# Nanobody substitutions against a PepSY domain-containing protein

The target is a PepSY domain-containing protein from Chloroflexota.

Target sequence: MSPSETASQAAQAELARRLNVSAEQIQVVSIESVEWPDASLGCPQPGQMYIQVITPGYKVTLSAAGQRYEVHTDLKGRAVMCR

Starting nanobody, numbered sequentially along the chain: QVQLVESGGGPVEAGGSLRLSCAASGRPNFILVLAWFRQAPGKEREFLSVLNDLFNSISIADSVKGRFTMSRDPAKITVYLQMNGLKPEDTAVYYCAASKIYRQDADSPVEQYGDWGQGTQVTVSS

The two are predicted to dock like this:
């Protein structure tokens, strides 16, 4: 699998877990290749420290039940949602 | 930064065929979308075809559907445009373009592509 395929699957899996739905109920709206400034993948948590290294990844916009969600990933399938 | 190099253009008689190539280098894994455009003299760049690397899917513009096909070399990020049944109206500079953004929506405006090749001239004589 390419890094973008890995990221898309990881993002869909993370959203599916969050919403308690199957991945089949999730559609990809957009994907953007990004360079995150650190290991937080653009989702820093208050009081957390992150390794300050540019982290290549993706910003994945997904749709489920008419709602849109943004998931941030690295190249290796780590996926986080800021909300 | 991604570098794109087109090749395979040249003169061709009407009804003939050409195969254009676009080789990507630099940071090819950053590319999500590869597309072909053309620009005839005095006209704006026209979308021809697009490959979406995420779904390994290809779309062709209606204006050239049935005559042009897009494909890729599975071993590397090289895409091709096979052009059959060429007409004088196909005379243009042909460009390869890359985007770091994939969108499900059908529109693929020129502004979405951040990296462009220098172009290869196709000249179709009657």
């Amino acid at each position: 699998m390419s890094p973008s395929e890995t990221a898309s699957q990881a993002a869909q899996a993370e959203l599916a877990r969050r919403l308690n739905v199957s991945a089949e109920q999730i559609q990809v709206v957009s994907i953007e290749s990004v360079e995150w400034p650190d290991a937080s993948l653009g989702c820093p948590q208050p009081g957390q420290m992150y390794i300050q290294v540019i982290t290549p990844g993706y910003k994945v916009t997904l749709s489920a039940a008419g709602q849109r969600y943004e998931v941030h990933t690295d190249l290796k399938g780590r996926a986080v949602m800021c909300r | 930064q991604v570098q794109l190099v087109e090749s395979g253009g040249g003169p061709v008689e009407a009804g003939g065929s050409l195969r254009l190539s676009c080789a990507a280098s630099g940071r090819p894994n950053f590319i999500l979308v590869l597309a072909w455009f053309r620009q005839a003299p005095g006209k704006e760049r026209e979308f021809l075809s697009v490959l979406n690397d995420l779904f390994n899917s290809i779309s062709i513009a209606d204006s050239v559907k049935g005559r042009f096909t897009m494909s890729r070399d599975p071993a590397k990020i090289t895409v091709y445009l096979q052009m059959n049944g060429l007409k004088p109206e196909d005379t243009a500079v042909y460009y390869c373009a890359a985007s770091k953004i994939y969108r499900q929506d059908a529109d693929s405006p020129v502004e979405q592509y951040g990296d462009w090749g220098q172009g290869t001239q196709v000249t179709v004589s009657s």

All structures here are computed, and each substitution's effect is inferred from how a prediction model scores the interface, not from measurement.

## D53->R/Q104->V

Problem: How does the starting binder fare with D53->R in CDR2 and Q104->V in CDR3?

Solution: Predicted affinity decreases, so the start remains the running best. Q104 packs against target V29 and shares a backbone hydrogen bond with it, whereas V104 holds no stable contact. The pose changes, and position 53 goes from grazing target S2 and S4 to grazing R18 and L19. Either substitution could cause the shift.

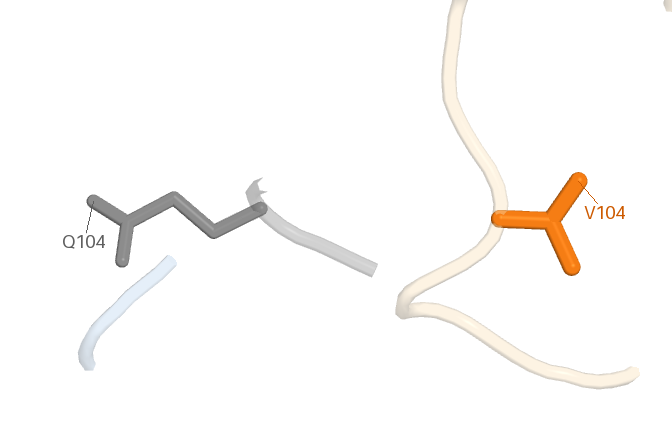
Q104->V with the old binder laid onto the new pose, old side chain gray and new orange; target residues, blue in close-ups, are too distant to be drawn here. These views use one predicted model apiece and draw its polar contacts as dashes; the text counts only contacts that most of the models share.

## Y102->R/R103->K

Problem: What follows from Y102->R/R103->K in CDR3?

Solution: The variant scores far below the running best and cannot be placed reliably on the target. Before, Y102 pairs its backbone with target I31, while R103 only brushes target V29 and S30. Since lysine preserves the charge at 103, replacing the ring at 102 with a charged chain is the likelier cause.

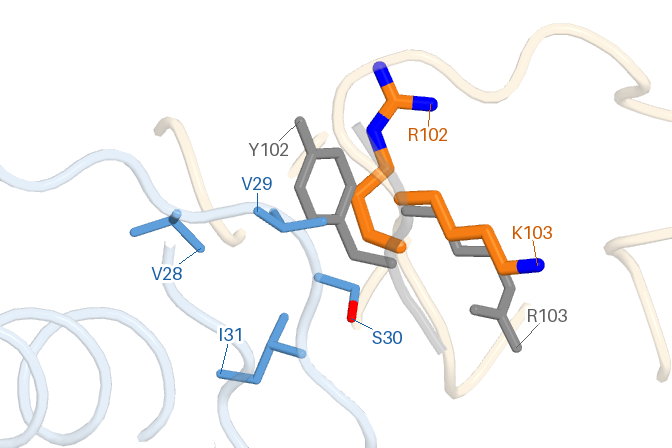
Y102->R/R103->K beside target V28, V29, S30 and I31.

## Y102->M/R103->Y

Problem: How does Y102->M/R103->Y, at the same CDR3 positions, compare?

Solution: It is inferior by the score and is dropped. M102 retains the backbone bond to target I31, and Y103 adds packing against target S30, so the contacts do not explain the loss. A flexible methionine may suit this strand less than an aromatic ring.

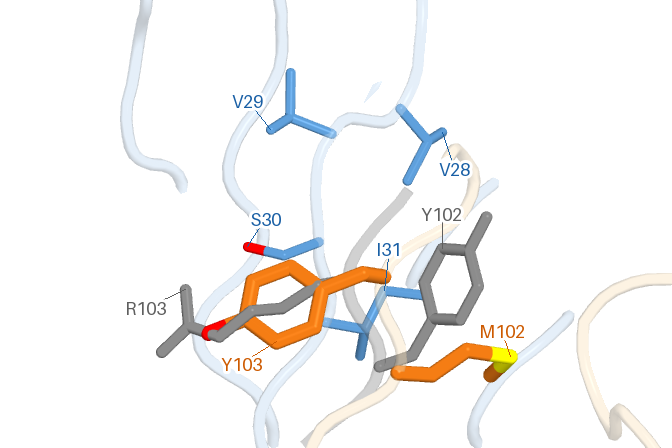
Y102->M/R103->Y beside target V28, V29, S30 and I31.

## K100->G/Y102->W

Problem: What does K100->G/Y102->W do in CDR3?

Solution: Predicted affinity increases, and this variant becomes the running best. Glycine gives up the salt bridge from K100 to target E32 but keeps the backbone bond to target S33. W102 still bonds to target I31 and adds packing against target V28 and S30, which plausibly rewards its larger ring. Elsewhere, binder N29 gains a backbone hydrogen bond to target Y58, and binder F30 stops packing against target V34 and E35. Neither substitution can be credited alone.

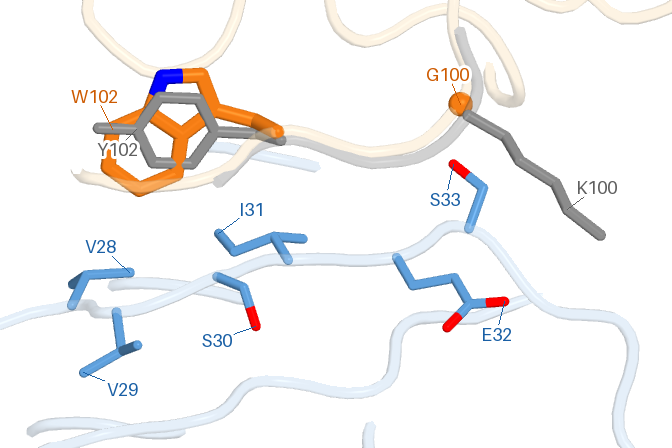
K100->G/Y102->W along target V28 through S33.

## N29->Y/D53->R/L54->P

Problem: What happens with N29->Y in CDR1 and D53->R/L54->P in CDR2?

Solution: The predicted gain is large, and all three are carried forward. Y29 keeps asparagine's backbone bond to target Y58 and packing against L75, and also reaches target P56; aromatic rings often sit well against proline. R53 merely grazes target S2, S4 and E5, giving up aspartate's hydrogen bonds to the two serines. P54 packs against target S4 and I31 as leucine does, and may stiffen the loop. Binder F30 regains target V34 and E35, and binder F55 now meets target V28. The broader packing may explain the gain.

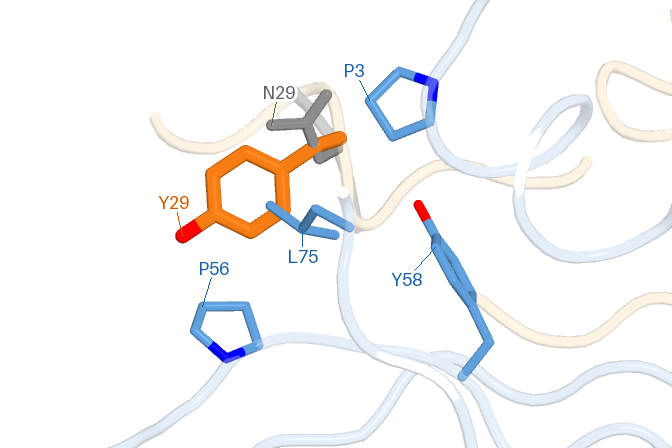
N29->Y among target P3, P56, Y58 and L75.

## Y29->F/F30->M

Problem: How does CDR1 respond to Y29->F/F30->M?

Solution: Predicted affinity decreases sharply, leaving no trustworthy pose, and the running best stands. Y29 contacts target P56, Y58 and L75, while F30 lies along target S33, V34, E35 and P56. The variant removes a hydroxyl from one and a ring from the other, and their effects cannot be separated.

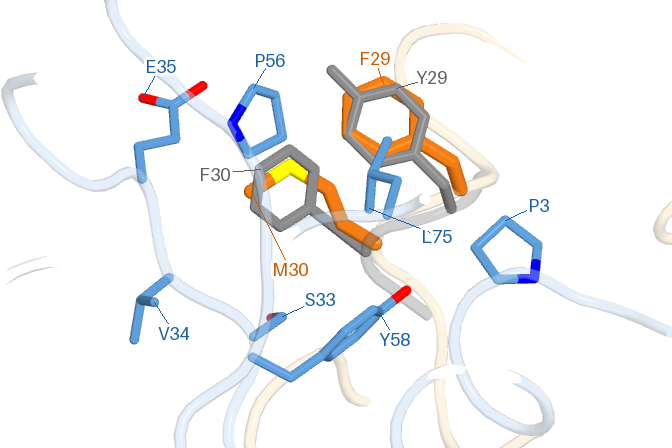
Y29->F/F30->M laid onto the earlier pose, near target S33, E35, P56, Y58 and L75.

## F30->E/I101->P

Problem: What is the effect of F30->E in CDR1 with I101->P in CDR3?

Solution: This variant is far inferior by the score, and its pose is uncertain. Glutamate replaces a ring that rests on target E35, so like charges may repel. Proline replaces an isoleucine packed against target E32, and could distort the stretch of CDR3 that pairs with the target strand.

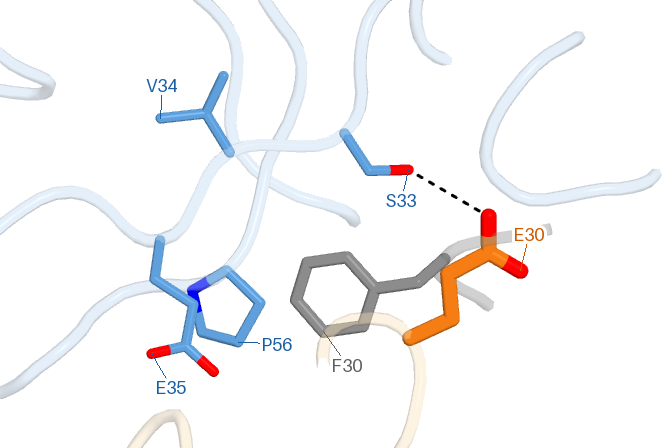
F30->E near target S33, V34, E35 and P56.

## P54->N/G100->H

Problem: Where does P54->N in CDR2 with G100->H in CDR3 leave the design?

Solution: It scores far below the running best. N54 keeps the packing against target S4 and I31 and adds a hydrogen bond to S4, while binder Y29 gains one to target E35. However, H100 retains only one of glycine's two bonds to target S33, and binder F30 loses target V34 and E35. The extra polar contacts apparently fail to compensate, perhaps because the loops fit less closely.

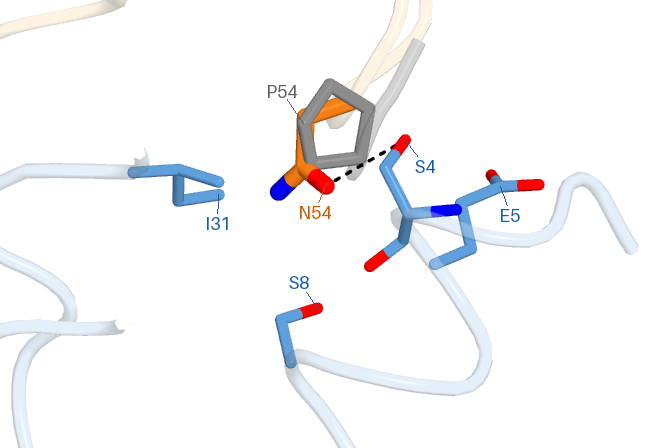
P54->N near target S4, E5, S8 and I31.

## Y29->I/R53->Y

Problem: What comes of Y29->I in CDR1 and R53->Y in CDR2?

Solution: A large predicted loss results, with no dependable pose. R53 has only glancing contacts to lose, whereas Y29 engages target P56, Y58 and L75. A shorter, branched isoleucine may fail to cover that patch, though a ring at 53 could also interfere.

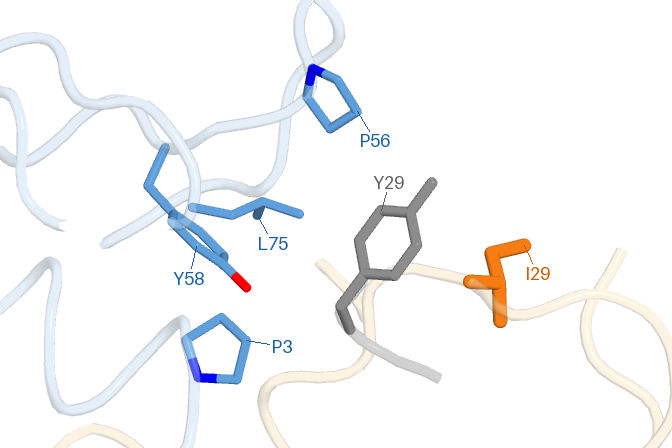
Y29->I laid onto the earlier pose, near target P3, P56, Y58 and L75.

## Y29->V/F55->Y/G100->R

Problem: How does Y29->V/F55->Y/G100->R, with one substitution in each CDR, perform?

Solution: Predicted affinity decreases steeply, and no binding arrangement is convincing. Valine shrinks the side chain facing target P56 and L75, tyrosine adds a polar hydroxyl to the ring against target V28, and arginine adds bulk where glycine bonds to target S33. Any of these could contribute.

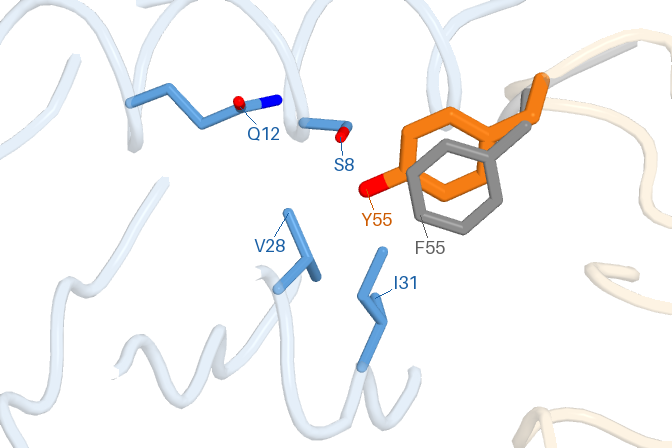
F55->Y laid onto the earlier pose, near target S8, Q12, V28 and I31.

## F30->S/P109->L

Problem: What does F30->S in CDR1 with P109->L in CDR3 bring?

Solution: The variant is superior by the score and becomes the running best. Binder S30 only brushes target S33, giving up the backbone bond and broad packing of F30, and G100 loses one of its bonds to S33. Position 109 has no lasting target contact before or after. Binder Y29 newly packs against target P3, so a smaller neighbour may let it settle better, but the contacts explain little of the gain. The ring at 30 appears dispensable here.

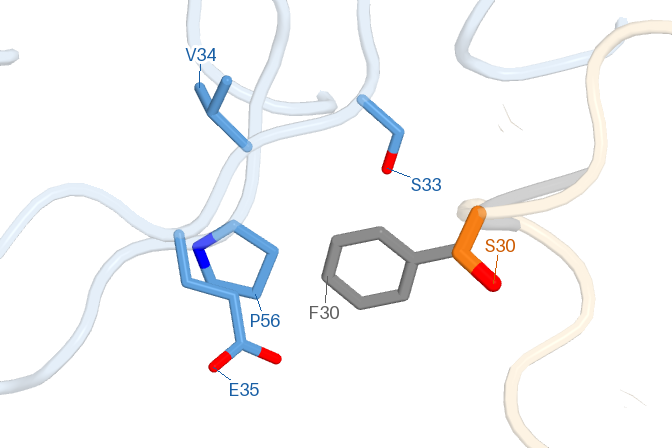
F30->S near target S33, V34, E35 and P56.

## Y29->S/S30->T

Problem: What happens when CDR1 takes Y29->S/S30->T?

Solution: Predicted affinity decreases greatly, and the pair is discarded. Binder T30 grazes target S33 just as serine does. Binder S29, however, loses the packing against target P3, P56 and L75 and the bond to Y58, which it now scarcely reaches. That contrast points to the missing tyrosine as the probable cause.

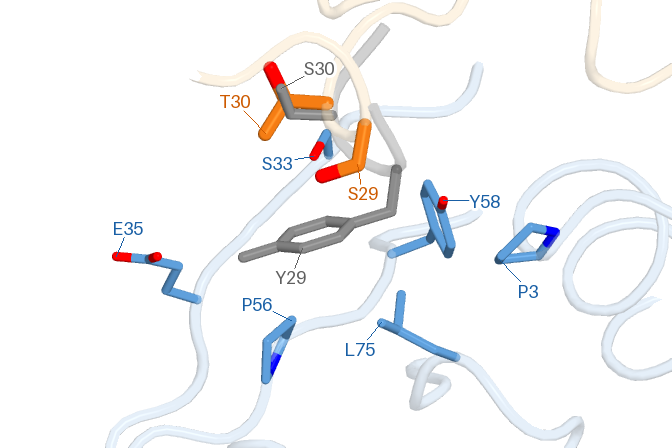
Y29->S/S30->T near target P3, S33, P56, Y58 and L75.

## R53->S/F55->Y/Q104->G

Problem: How does the binder fare with R53->S/F55->Y in CDR2 and Q104->G in CDR3?

Solution: It scores far below the running best and lacks a reliable pose. R53 makes little contact, but F55 packs against target V28, and Q104 both packs against and bonds to target V29. A hydroxyl at 55 and a flexible glycine at 104 might each loosen the hold on this end of the strand.

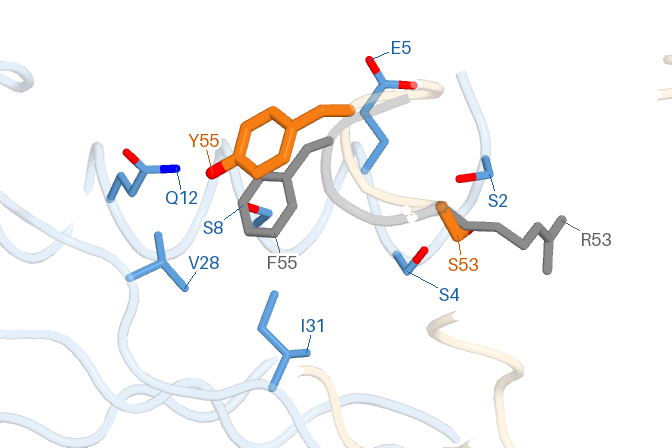
R53->S/F55->Y laid onto the earlier pose, near target S2, S4, V28 and I31.

## R53->E/W102->Y

Problem: What is the result of R53->E in CDR2 with W102->Y in CDR3?

Solution: Predicted affinity is essentially unchanged, so the running best is retained. E53 skims target S2, S4 and E5 just as arginine does, despite the reversed charge. Y102 keeps the backbone bond to target I31 and packs against target V28, S30 and I31, where tryptophan covers V28, V29 and S30. Unless two effects cancel, charge matters little at 53 and either ring serves at 102.

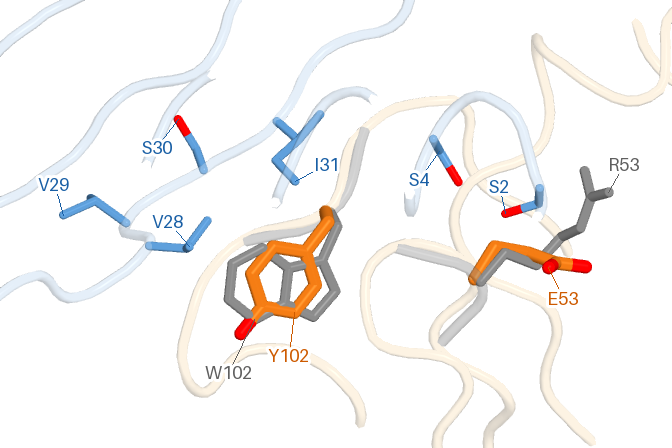
R53->E/W102->Y near target S2, S4 and V28 through I31.

## Y29->L/F55->S

Problem: What follows from Y29->L in CDR1 and F55->S in CDR2?

Solution: The predicted loss is large, and neither is kept. L29 only grazes target Y58 and no longer packs against target P3, P56 or L75, while S55 loses target V28. Two aromatic contacts vanish together, and leucine's hydrophobicity appears insufficient to reproduce tyrosine's fit.

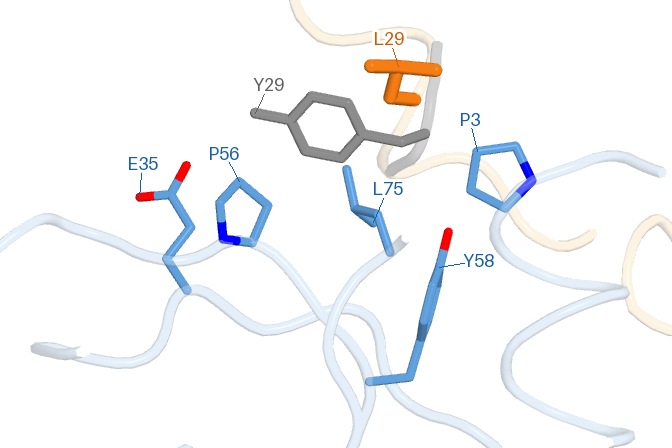
Y29->L near target P3, E35, P56, Y58 and L75.

## S30->P/G100->P

Problem: How does S30->P in CDR1 with G100->P in CDR3 compare?

Solution: Predicted affinity decreases, and the running best stays. Each proline position gains a backbone hydrogen bond to target S33, and P100 keeps the existing one, yet binder Y29 loses target P3. More rigid loops may shift that tyrosine, although the contacts give only a partial explanation.

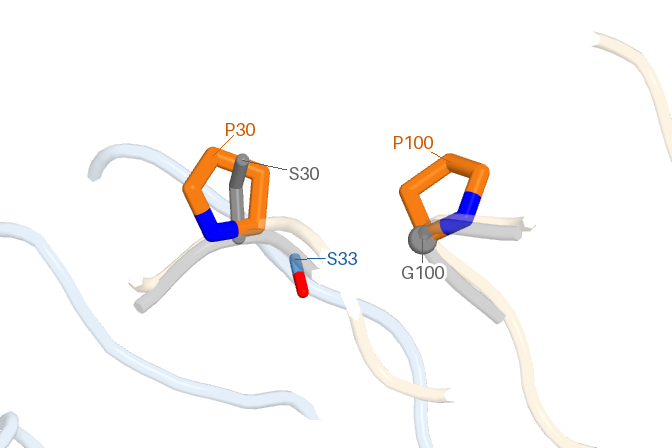
S30->P/G100->P beside target S33.

## The final design

The overall best carries N29->Y/F30->S/D53->R/L54->P/K100->G/Y102->W/P109->L. It scores far above the start, and its interface is predicted with confidence.

Final sequence: QVQLVESGGGPVEAGGSLRLSCAASGRPYSILVLAWFRQAPGKEREFLSVLNRPFNSISIADSVKGRFTMSRDPAKITVYLQMNGLKPEDTAVYYCAASGIWRQDADSLVEQYGDWGQGTQVTVSS

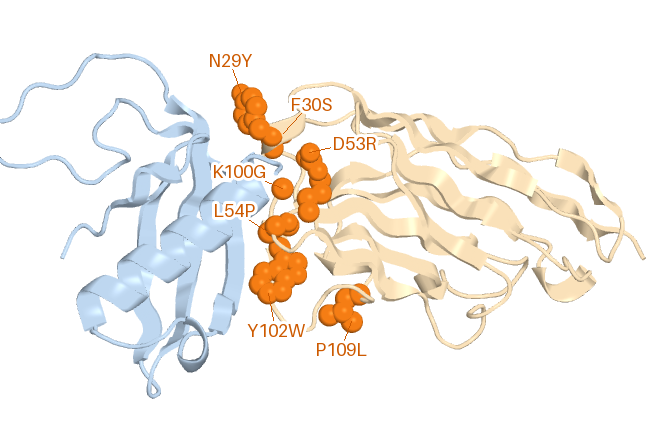
The final complex, target pale blue and binder pale orange, with side chains that differ from the start as orange spheres.

## What this target wants from a binder

The predictions favor a CDR3 that pairs with the target's strand, through backbone bonds from binder G100, W102 and Q104 to target S33, I31 and V29. Glycine suits 100, and either tryptophan or tyrosine suits 102. Binder I101 and Q104 add packing against target E32 and V29.

In CDR1, they favor tyrosine at 29, against target P3, P56, Y58 and L75. Every variant replacing it scores far lower, though each carries other substitutions. Binder R27 forms a salt bridge with target E35, and binder L32 packs against target I31, E32 and Y58; neither is varied. A small serine suffices at 30.

In CDR2, they favor proline at 54, against target S4 and I31, and phenylalanine at 55, against target V28. Position 53 appears to accept either charge.

The predictions discourage replacing binder Y29, F55 or Q104, removing the ring at 102, or enlarging G100, although all of this evidence comes from combined substitutions. Extra hydrogen bonds bring no predicted gain in the variants that give up packing for them.